Interviewer: The target is an oxidoreductase from Myxococcota, probably involved in sulfite reduction, or possibly one domain of it: MANPSTPEAPELHPGARRIIRVGAAGKPEIVIDHWQRLVDGDPFPSLNALPVLVSLERAEQERPALEHRLGTWGIWLAGDADPEQVAARVLDRALVAIAVTKFTDGRHYSLARLLRERYGFRGELRAFGDVLPDQLSYMRRCGYTSFELARGKSLETGLRCLDAFSVSYQGNTEDPRPLYRRRG
The starting design is a 91-residue minibinder: GEDLLAILAYLLTHGFDDEEFEKIFMEENEDTPDEEIVEELKRILKKVEEFLKKNPGSEDAPEYKKLIRMAKKLLKKYERRARRRRRRRRR

Backbone model:
Amino acid sequence: MANPSTPEAPELHPGARRIIRVGAAGKPEIVIDHWQRLVDGDPFPSLNALPVLVSLERAEQERPALEHRLGTWGIWLAGDADPEQVAARVLDRALVAIAVTKFTDGRHYSLARLLRERYGFRGELRAFGDVLPDQLSYMRRCGYTSFELARGKSLETGLRCLDAFSVSYQGNTEDPRPLYRRRG
Amino acid sequence: GEDLLAILAYLLTHGFDDEEFEKIFMEENEDTPDEEIVEELKRILKKVEEFLKKNPGSEDAPEYKKLIRMAKKLLKKYERRARRRRRRRRR
Repeated sequence: MANPSTPEAPELHPGARRIIRVGAAGKPEIVIDHWQRLVDGDPFPSLNALPVLVSLERAEQERPALEHRLGTWGIWLAGDADPEQVAARVLDRALVAIAVTKFTDGRHYSLARLLRERYGFRGELRAFGDVLPDQLSYMRRCGYTSFELARGKSLETGLRCLDAFSVSYQGNTEDPRPLYRRRG
Repeated sequence: GEDLLAILAYLLTHGFDDEEFEKIFMEENEDTPDEEIVEELKRILKKVEEFLKKNPGSEDAPEYKKLIRMAKKLLKKYERRARRRRRRRRR
């Protein structure tokens, strides 16, 4: 049973955000999110060892301040950002997050896929906003490796959705079709 | 490197006492080899100490001193555990 004598830990309740992250071994896990995502205008946290996530525009406007922080920093992008215009400006970040404004707007899938495949982004690629559990498997295929679910959505359900395809392992290959057929 | 500093900073801002701080840190890193944690903590200590040397008047100096104290306590714990595990493996 839970021991009430321990202090109530904010990372377990208020102020703590948990996300799903796919680790290097490919196993999805529920983890505590230590990143502080800032809306434009939010002050940086007073402790500059905390990792912050800022918009691309703010990152460029305040780069000296970000580079002087002890902690690392990352960039978040609108889901409709133009990959050709943003890729070179984010490739060196440990974390790039992409906002999913509406689940019916698929432009973020293309942005993620292009960042990963065309432009070679190798860091953590995060989805946030209108992120629903049943989308996670496809988001992972597009190159996302961590997920902030929409308010009210179950992380356990999301984890199960990511695991649902494991049974197809043995009878499935990446894509059995020849490359030229993908065009036709 | 950056993951452990982020965890330390996170724990620092949440008001845990030393024992709880250490417990949570070790739970978050239970799957990481002890030797790797030792090397990362040494790197973090050097980085934070150099930062304080360059920024002696920082308003956050007390918080960084606490971070250093906690990282040193963790480093000693992991160093002792890593030595005991090496001895058991040789047996």
Where do they meet?

Designer: Every complex here is a model, and every binding outcome is predicted rather than measured. The binder's first helix lies across the target's Ile32, His34, Leu47, Ala49, Leu50 and Pro51. Its second helix reaches His34, while its third and fourth meet Leu70. Most of these target residues sit in loops.

Interviewer: Binder Glu28, in the second helix, hydrogen-bonds to target His34. What does E28K do to the predicted strength of the complex?

Designer: It weakens it, and the binder has no reliable placement. Lysine reverses the charge and cannot accept a hydrogen bond, which probably costs the link to His34.

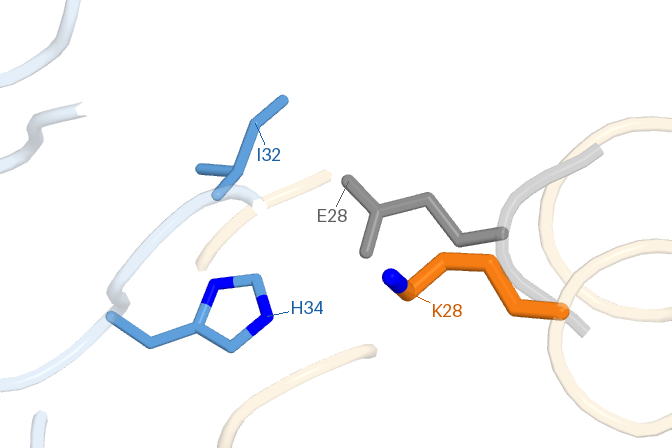
E28K near target Ile32 and His34, with the old side chain gray, the new one orange and target residues blue. The close-ups each come from a single predicted structure, whose polar contacts are dashed; the text goes by what most predictions agree on, which may be fewer bonds.

Interviewer: Binder Ile7, in the first helix, rests against target His34. Is I7T predicted to bind more strongly, more weakly or about the same?

Designer: About the same, so Ile7 stays. Threonine still meets His34, suggesting that a smaller branched side chain suffices.

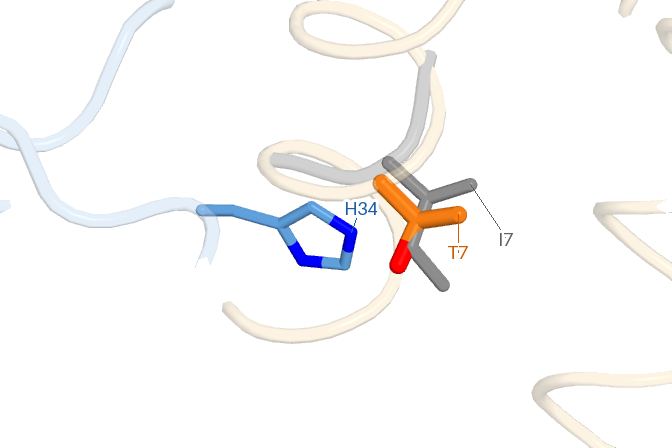
I7T beside target His34.

Interviewer: Back to binder Glu28 and its hydrogen bond to target His34. Should E28D go into affinity maturation?

Designer: No, it seems to undermine predicted binding, and the model cannot settle on a pose. Aspartate keeps the charge but is one carbon shorter, so reach probably matters too. Glu28 stays.

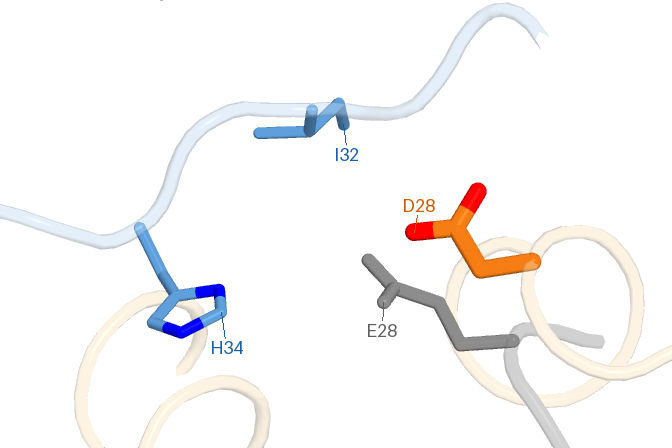
E28D near target Ile32 and His34.

Interviewer: Binder Glu63, in the fourth helix, only grazes target Leu47. How does E63Y affect the modeled complex?

Designer: It weakens it, leaving the binder's position uncertain. A bulky ring may fit poorly at this edge, but so faint an original contact explains little.

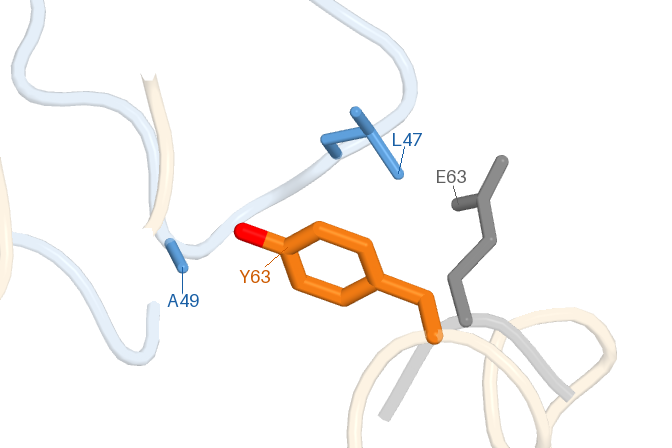
E63Y near target Leu47 and Ala49.

Interviewer: Binder Phe16 sits in a loop, without lasting target contact. Where does the prediction put F16L: stronger, weaker or unchanged?

Designer: Essentially unchanged. Leucine makes no consistent contact either, and Phe16 stays.

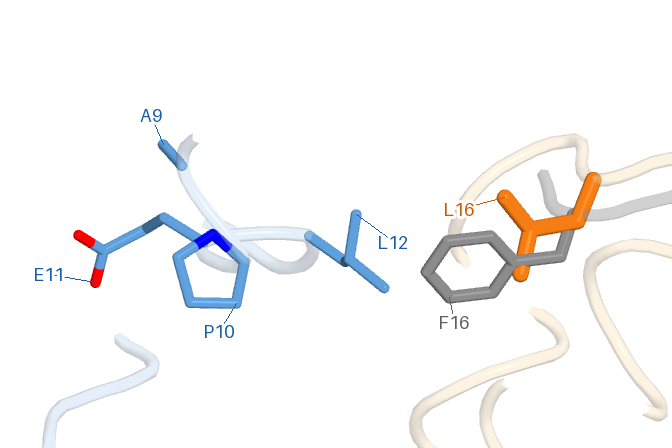
F16L with target Ala9, Pro10, Glu11 and Leu12.

Interviewer: Binder Leu5, in the first helix, nestles against target Ala49 and Leu70. Is L5Q worth taking forward?

Designer: No, predicted binding is far worse, and no dependable pose emerges. A polar amide is probably a poor partner for these nonpolar side chains.

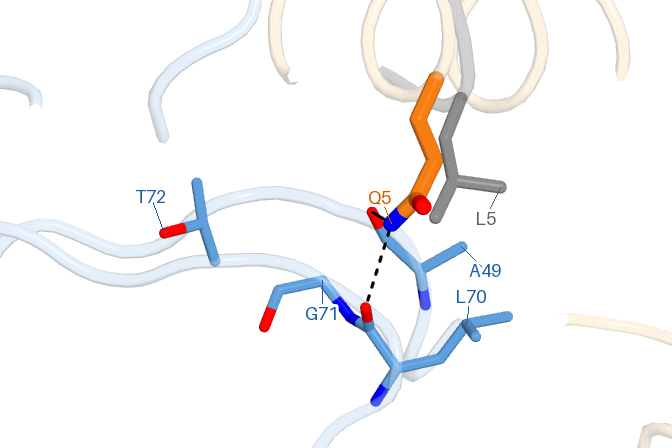
L5Q with target Ala49, Leu70, Gly71 and Thr72.

Interviewer: Further along that helix, binder Thr13 contacts target Leu47. What does T13V do to computed binding?

Designer: It strengthens it, and this design becomes the parent sequence. Val13 touches both Leu47 and Leu50, and binder Tyr64 gains a hydrogen bond to the backbone of target Ala49. Replacing a hydroxyl with a methyl preserves the shape and likely suits the leucines better.

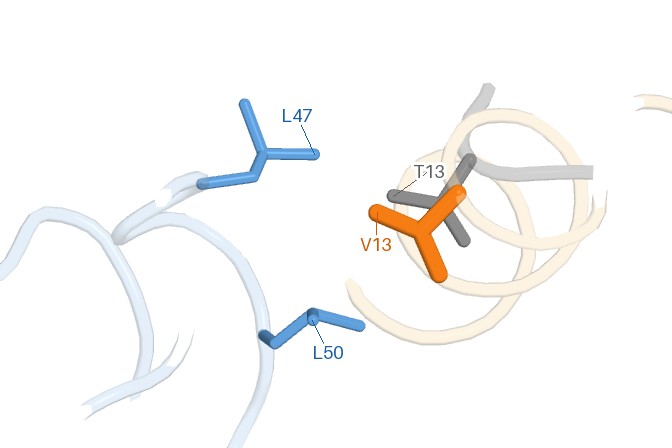
T13V beside target Leu47 and Leu50.

Interviewer: Binder Glu59 is a loop residue with no persistent target contact. Is E59K a stronger, weaker or similar binder in the model?

Designer: Similar, so Glu59 stays. Lysine also finds no regular partner, which may be why reversing the charge matters little.

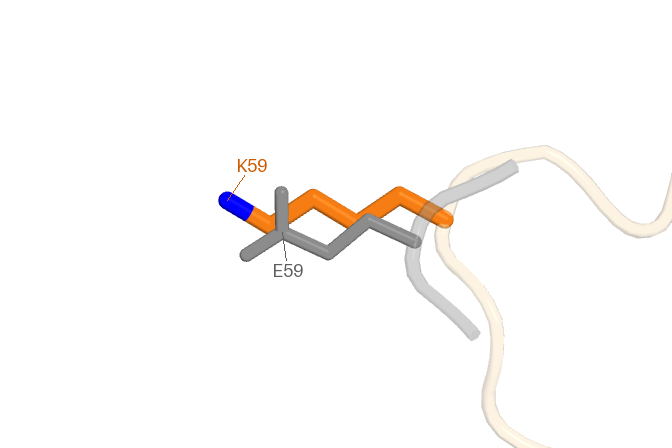
E59K, with no target residue close enough to draw.

Interviewer: Binder Lys47, in the third helix, leans on target Leu70. Does K47M belong in the maturation round?

Designer: It is optional, since predicted binding seems unaffected, and the parent sequence keeps lysine. Methionine maintains the contact, presumably by standing in for lysine's hydrocarbon stem.

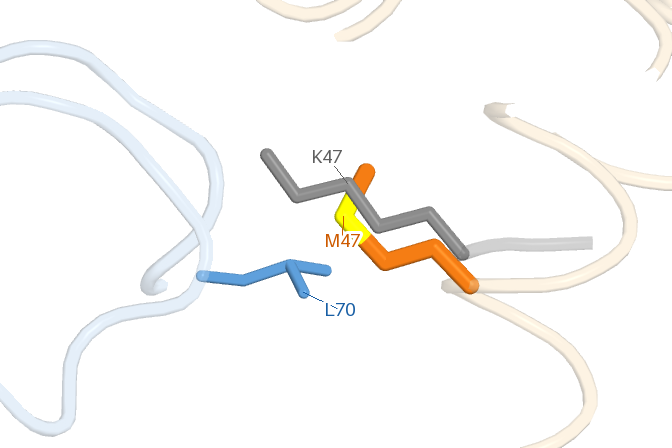
K47M beside target Leu70.

Interviewer: Binder Tyr10, in the first helix, lies against target Ile32 and His34. What happens to the predicted complex with Y10G?

Designer: It gets stronger, and Y10G joins T13V in the parent sequence. Gly10 only brushes His34 and Leu50, but the pose shifts. Binder Leu11 now meets target His34, His14 meets target Ala16, and Phe16 meets target Ile32. Binder Leu12 and Val13 leave target Leu47, and Tyr64 loses its bond to Ala49. Glycine usually costs helix stability, but removing the ring may let the helix settle into a better fit.

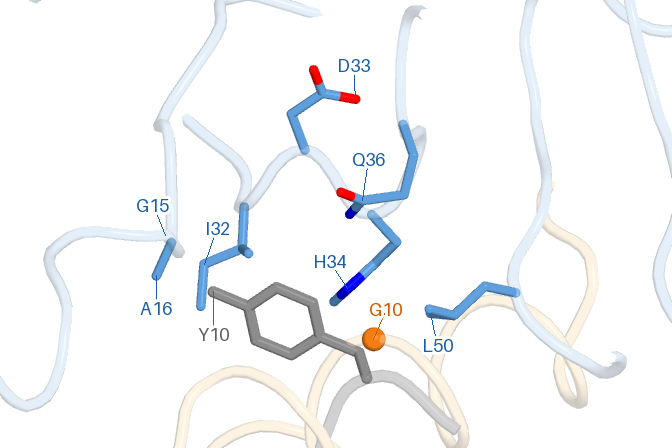
Y10G with nearby target residues, including Ile32, His34 and Leu50.

Interviewer: Take binder Leu11, now against target His34. Which bin does L11F fall into: stronger, weaker or no change?

Designer: Weaker, by a large predicted margin. Phenylalanine touches both Ile32 and His34, but binder Glu28 loses its hydrogen bond to His34. The ring may disturb that pairing, which fits the poor results from replacing Glu28.

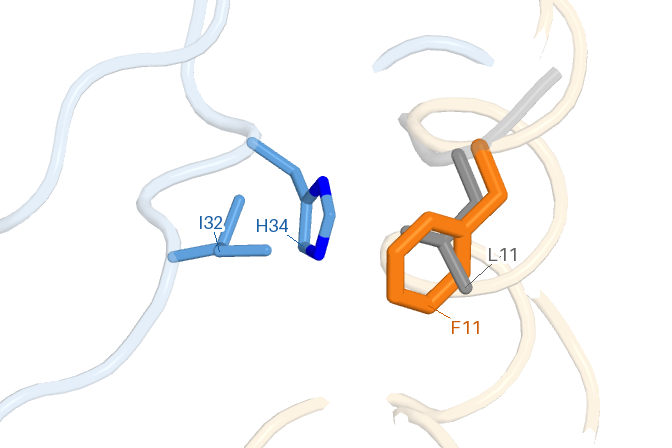
L11F beside target Ile32 and His34.

Interviewer: Binder Leu5 still sits against target Ala49 and Leu70. Should L5T go forward?

Designer: No, it appears to reduce modeled binding. Threonine scarcely reaches either residue, and binder Lys47 loses a hydrogen bond to the Leu70 backbone. Together with glutamine, this suggests the spot needs a sizable nonpolar side chain.

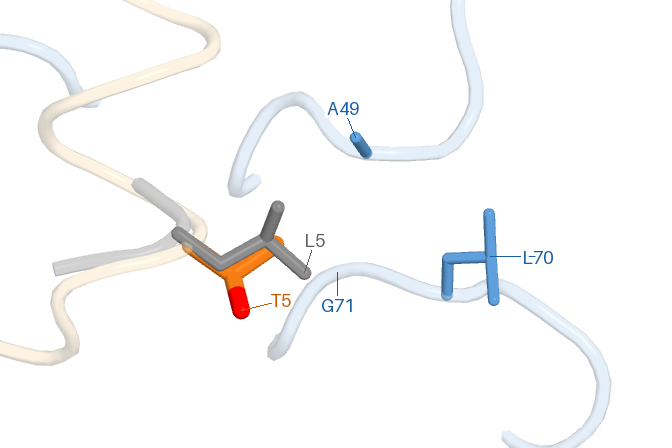
L5T near target Ala49, Leu70 and Gly71.

Interviewer: Next door, binder Ala6 touches target Pro51. What does A6H do to predicted strength?

Designer: It weakens it greatly. Histidine contacts target His34 and Trp35 as well as Pro51, but it probably crowds a space suited to a methyl group. Added contacts need not mean a better fit.

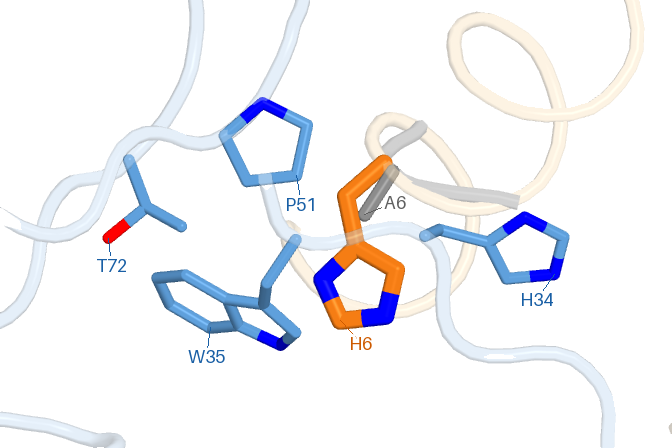
A6H among target His34, Trp35, Pro51 and Thr72.

Interviewer: Binder Glu2, in the opening loop, now makes glancing contact with target Arg21. Is E2D expected to be stronger, weaker or no different?

Designer: Stronger, so it enters the parent sequence. Asp2 forms a salt bridge with Arg21 and a hydrogen bond to target Trp35. The shorter side chain seems to position its carboxylate well enough to outweigh sitting near the target's negatively charged Glu124.

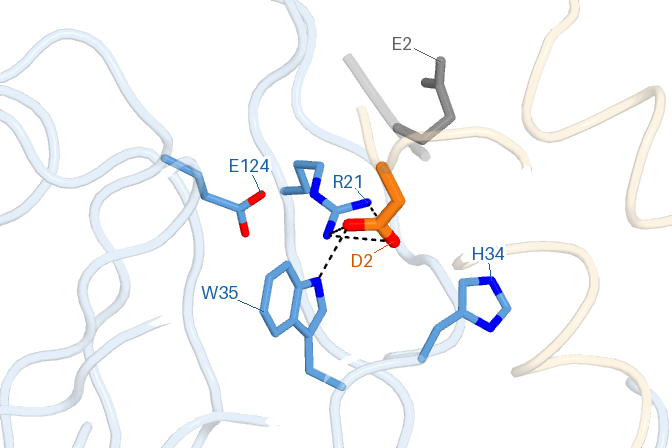
E2D with target Arg21, His34, Trp35 and Glu124.

Interviewer: Binder Gly1 just skims target Arg21. Would you take G1S into maturation?

Designer: No, predicted binding drops sharply. Serine has no stable target contact, binder Asp2 loses its bond to Trp35, and binder Phe51 parts from target Asn48. Glycine's flexibility may help position Asp2, though the contacts hardly explain so large a drop.

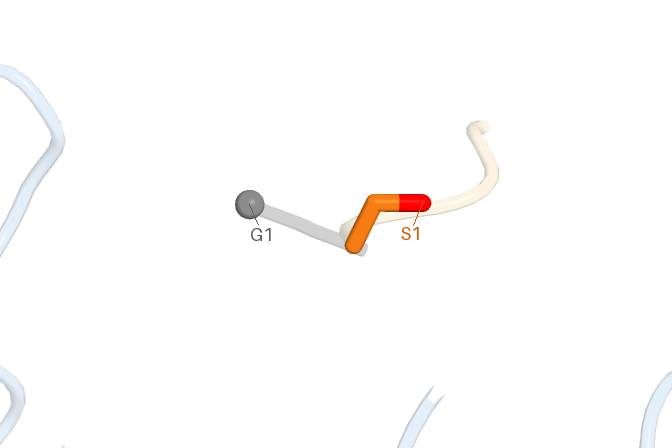
G1S, with the old binder laid onto the new pose and no target residue close enough to draw.

Interviewer: Binder Asp60, in a loop, hydrogen-bonds to target Ser46 and touches both it and Leu47. How does D60N alter computed strength?

Designer: It weakens it. Asparagine keeps those contacts and adds a hydrogen bond to the Leu47 backbone. However, binder Asp2 moves away from Glu124 and loses its Trp35 bond, while Phe51 loses Asn48. A local gain may come at the expense of the wider fit, though the link is unclear.

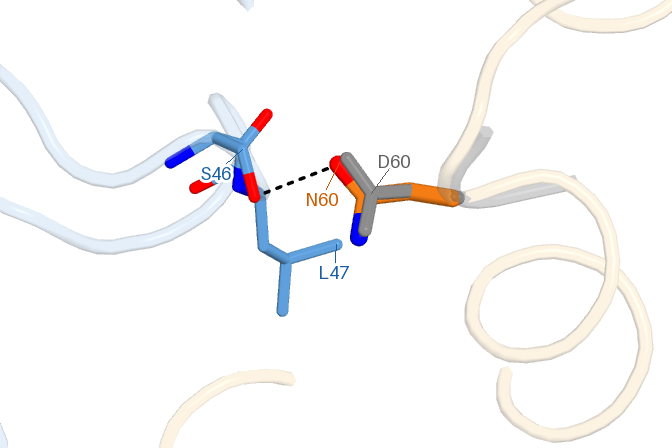
D60N beside target Ser46 and Leu47.

Interviewer: Which design comes out best overall?

Designer: The one carrying E2D/Y10G/T13V, predicted to bind far better than the start, with a confidently modeled interface: GDDLLAILAGLLVHGFDDEEFEKIFMEENEDTPDEEIVEELKRILKKVEEFLKKNPGSEDAPEYKKLIRMAKKLLKKYERRARRRRRRRRR

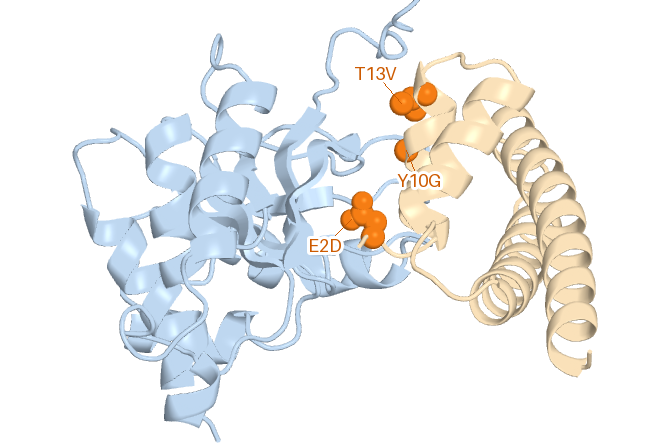
The final complex, with the target pale blue, the binder pale orange and side chains that differ from the start as orange spheres.

Interviewer: So what does this target want from a binder?

Designer: The predictions favor a closely fitted, largely nonpolar first helix: Leu5 against target Ala49 and Leu70, a small Ala6 against Pro51, Leu11 against His34, and Val13 against Leu50. At binder position 10, they prefer glycine to tyrosine.

Around that helix, they favor acids of the right length: a short Asp2 for target Arg21 and Trp35, and a longer Glu28 for His34. Gly1 is worth keeping, as is Asp60 beside target Ser46. Binder Lys47, Phe51 and Tyr64 cover target Leu70, and Tyr64 hydrogen-bonds to Asn48, though the two aromatic residues remain untested.

Binder positions 7, 16, 47 and 59 each tolerate the change tried, in the parent sequence of that stage. The predictions argue against polar replacements at 5, rings at 6, 11 and 63, and shortening or reversing the acid at 28.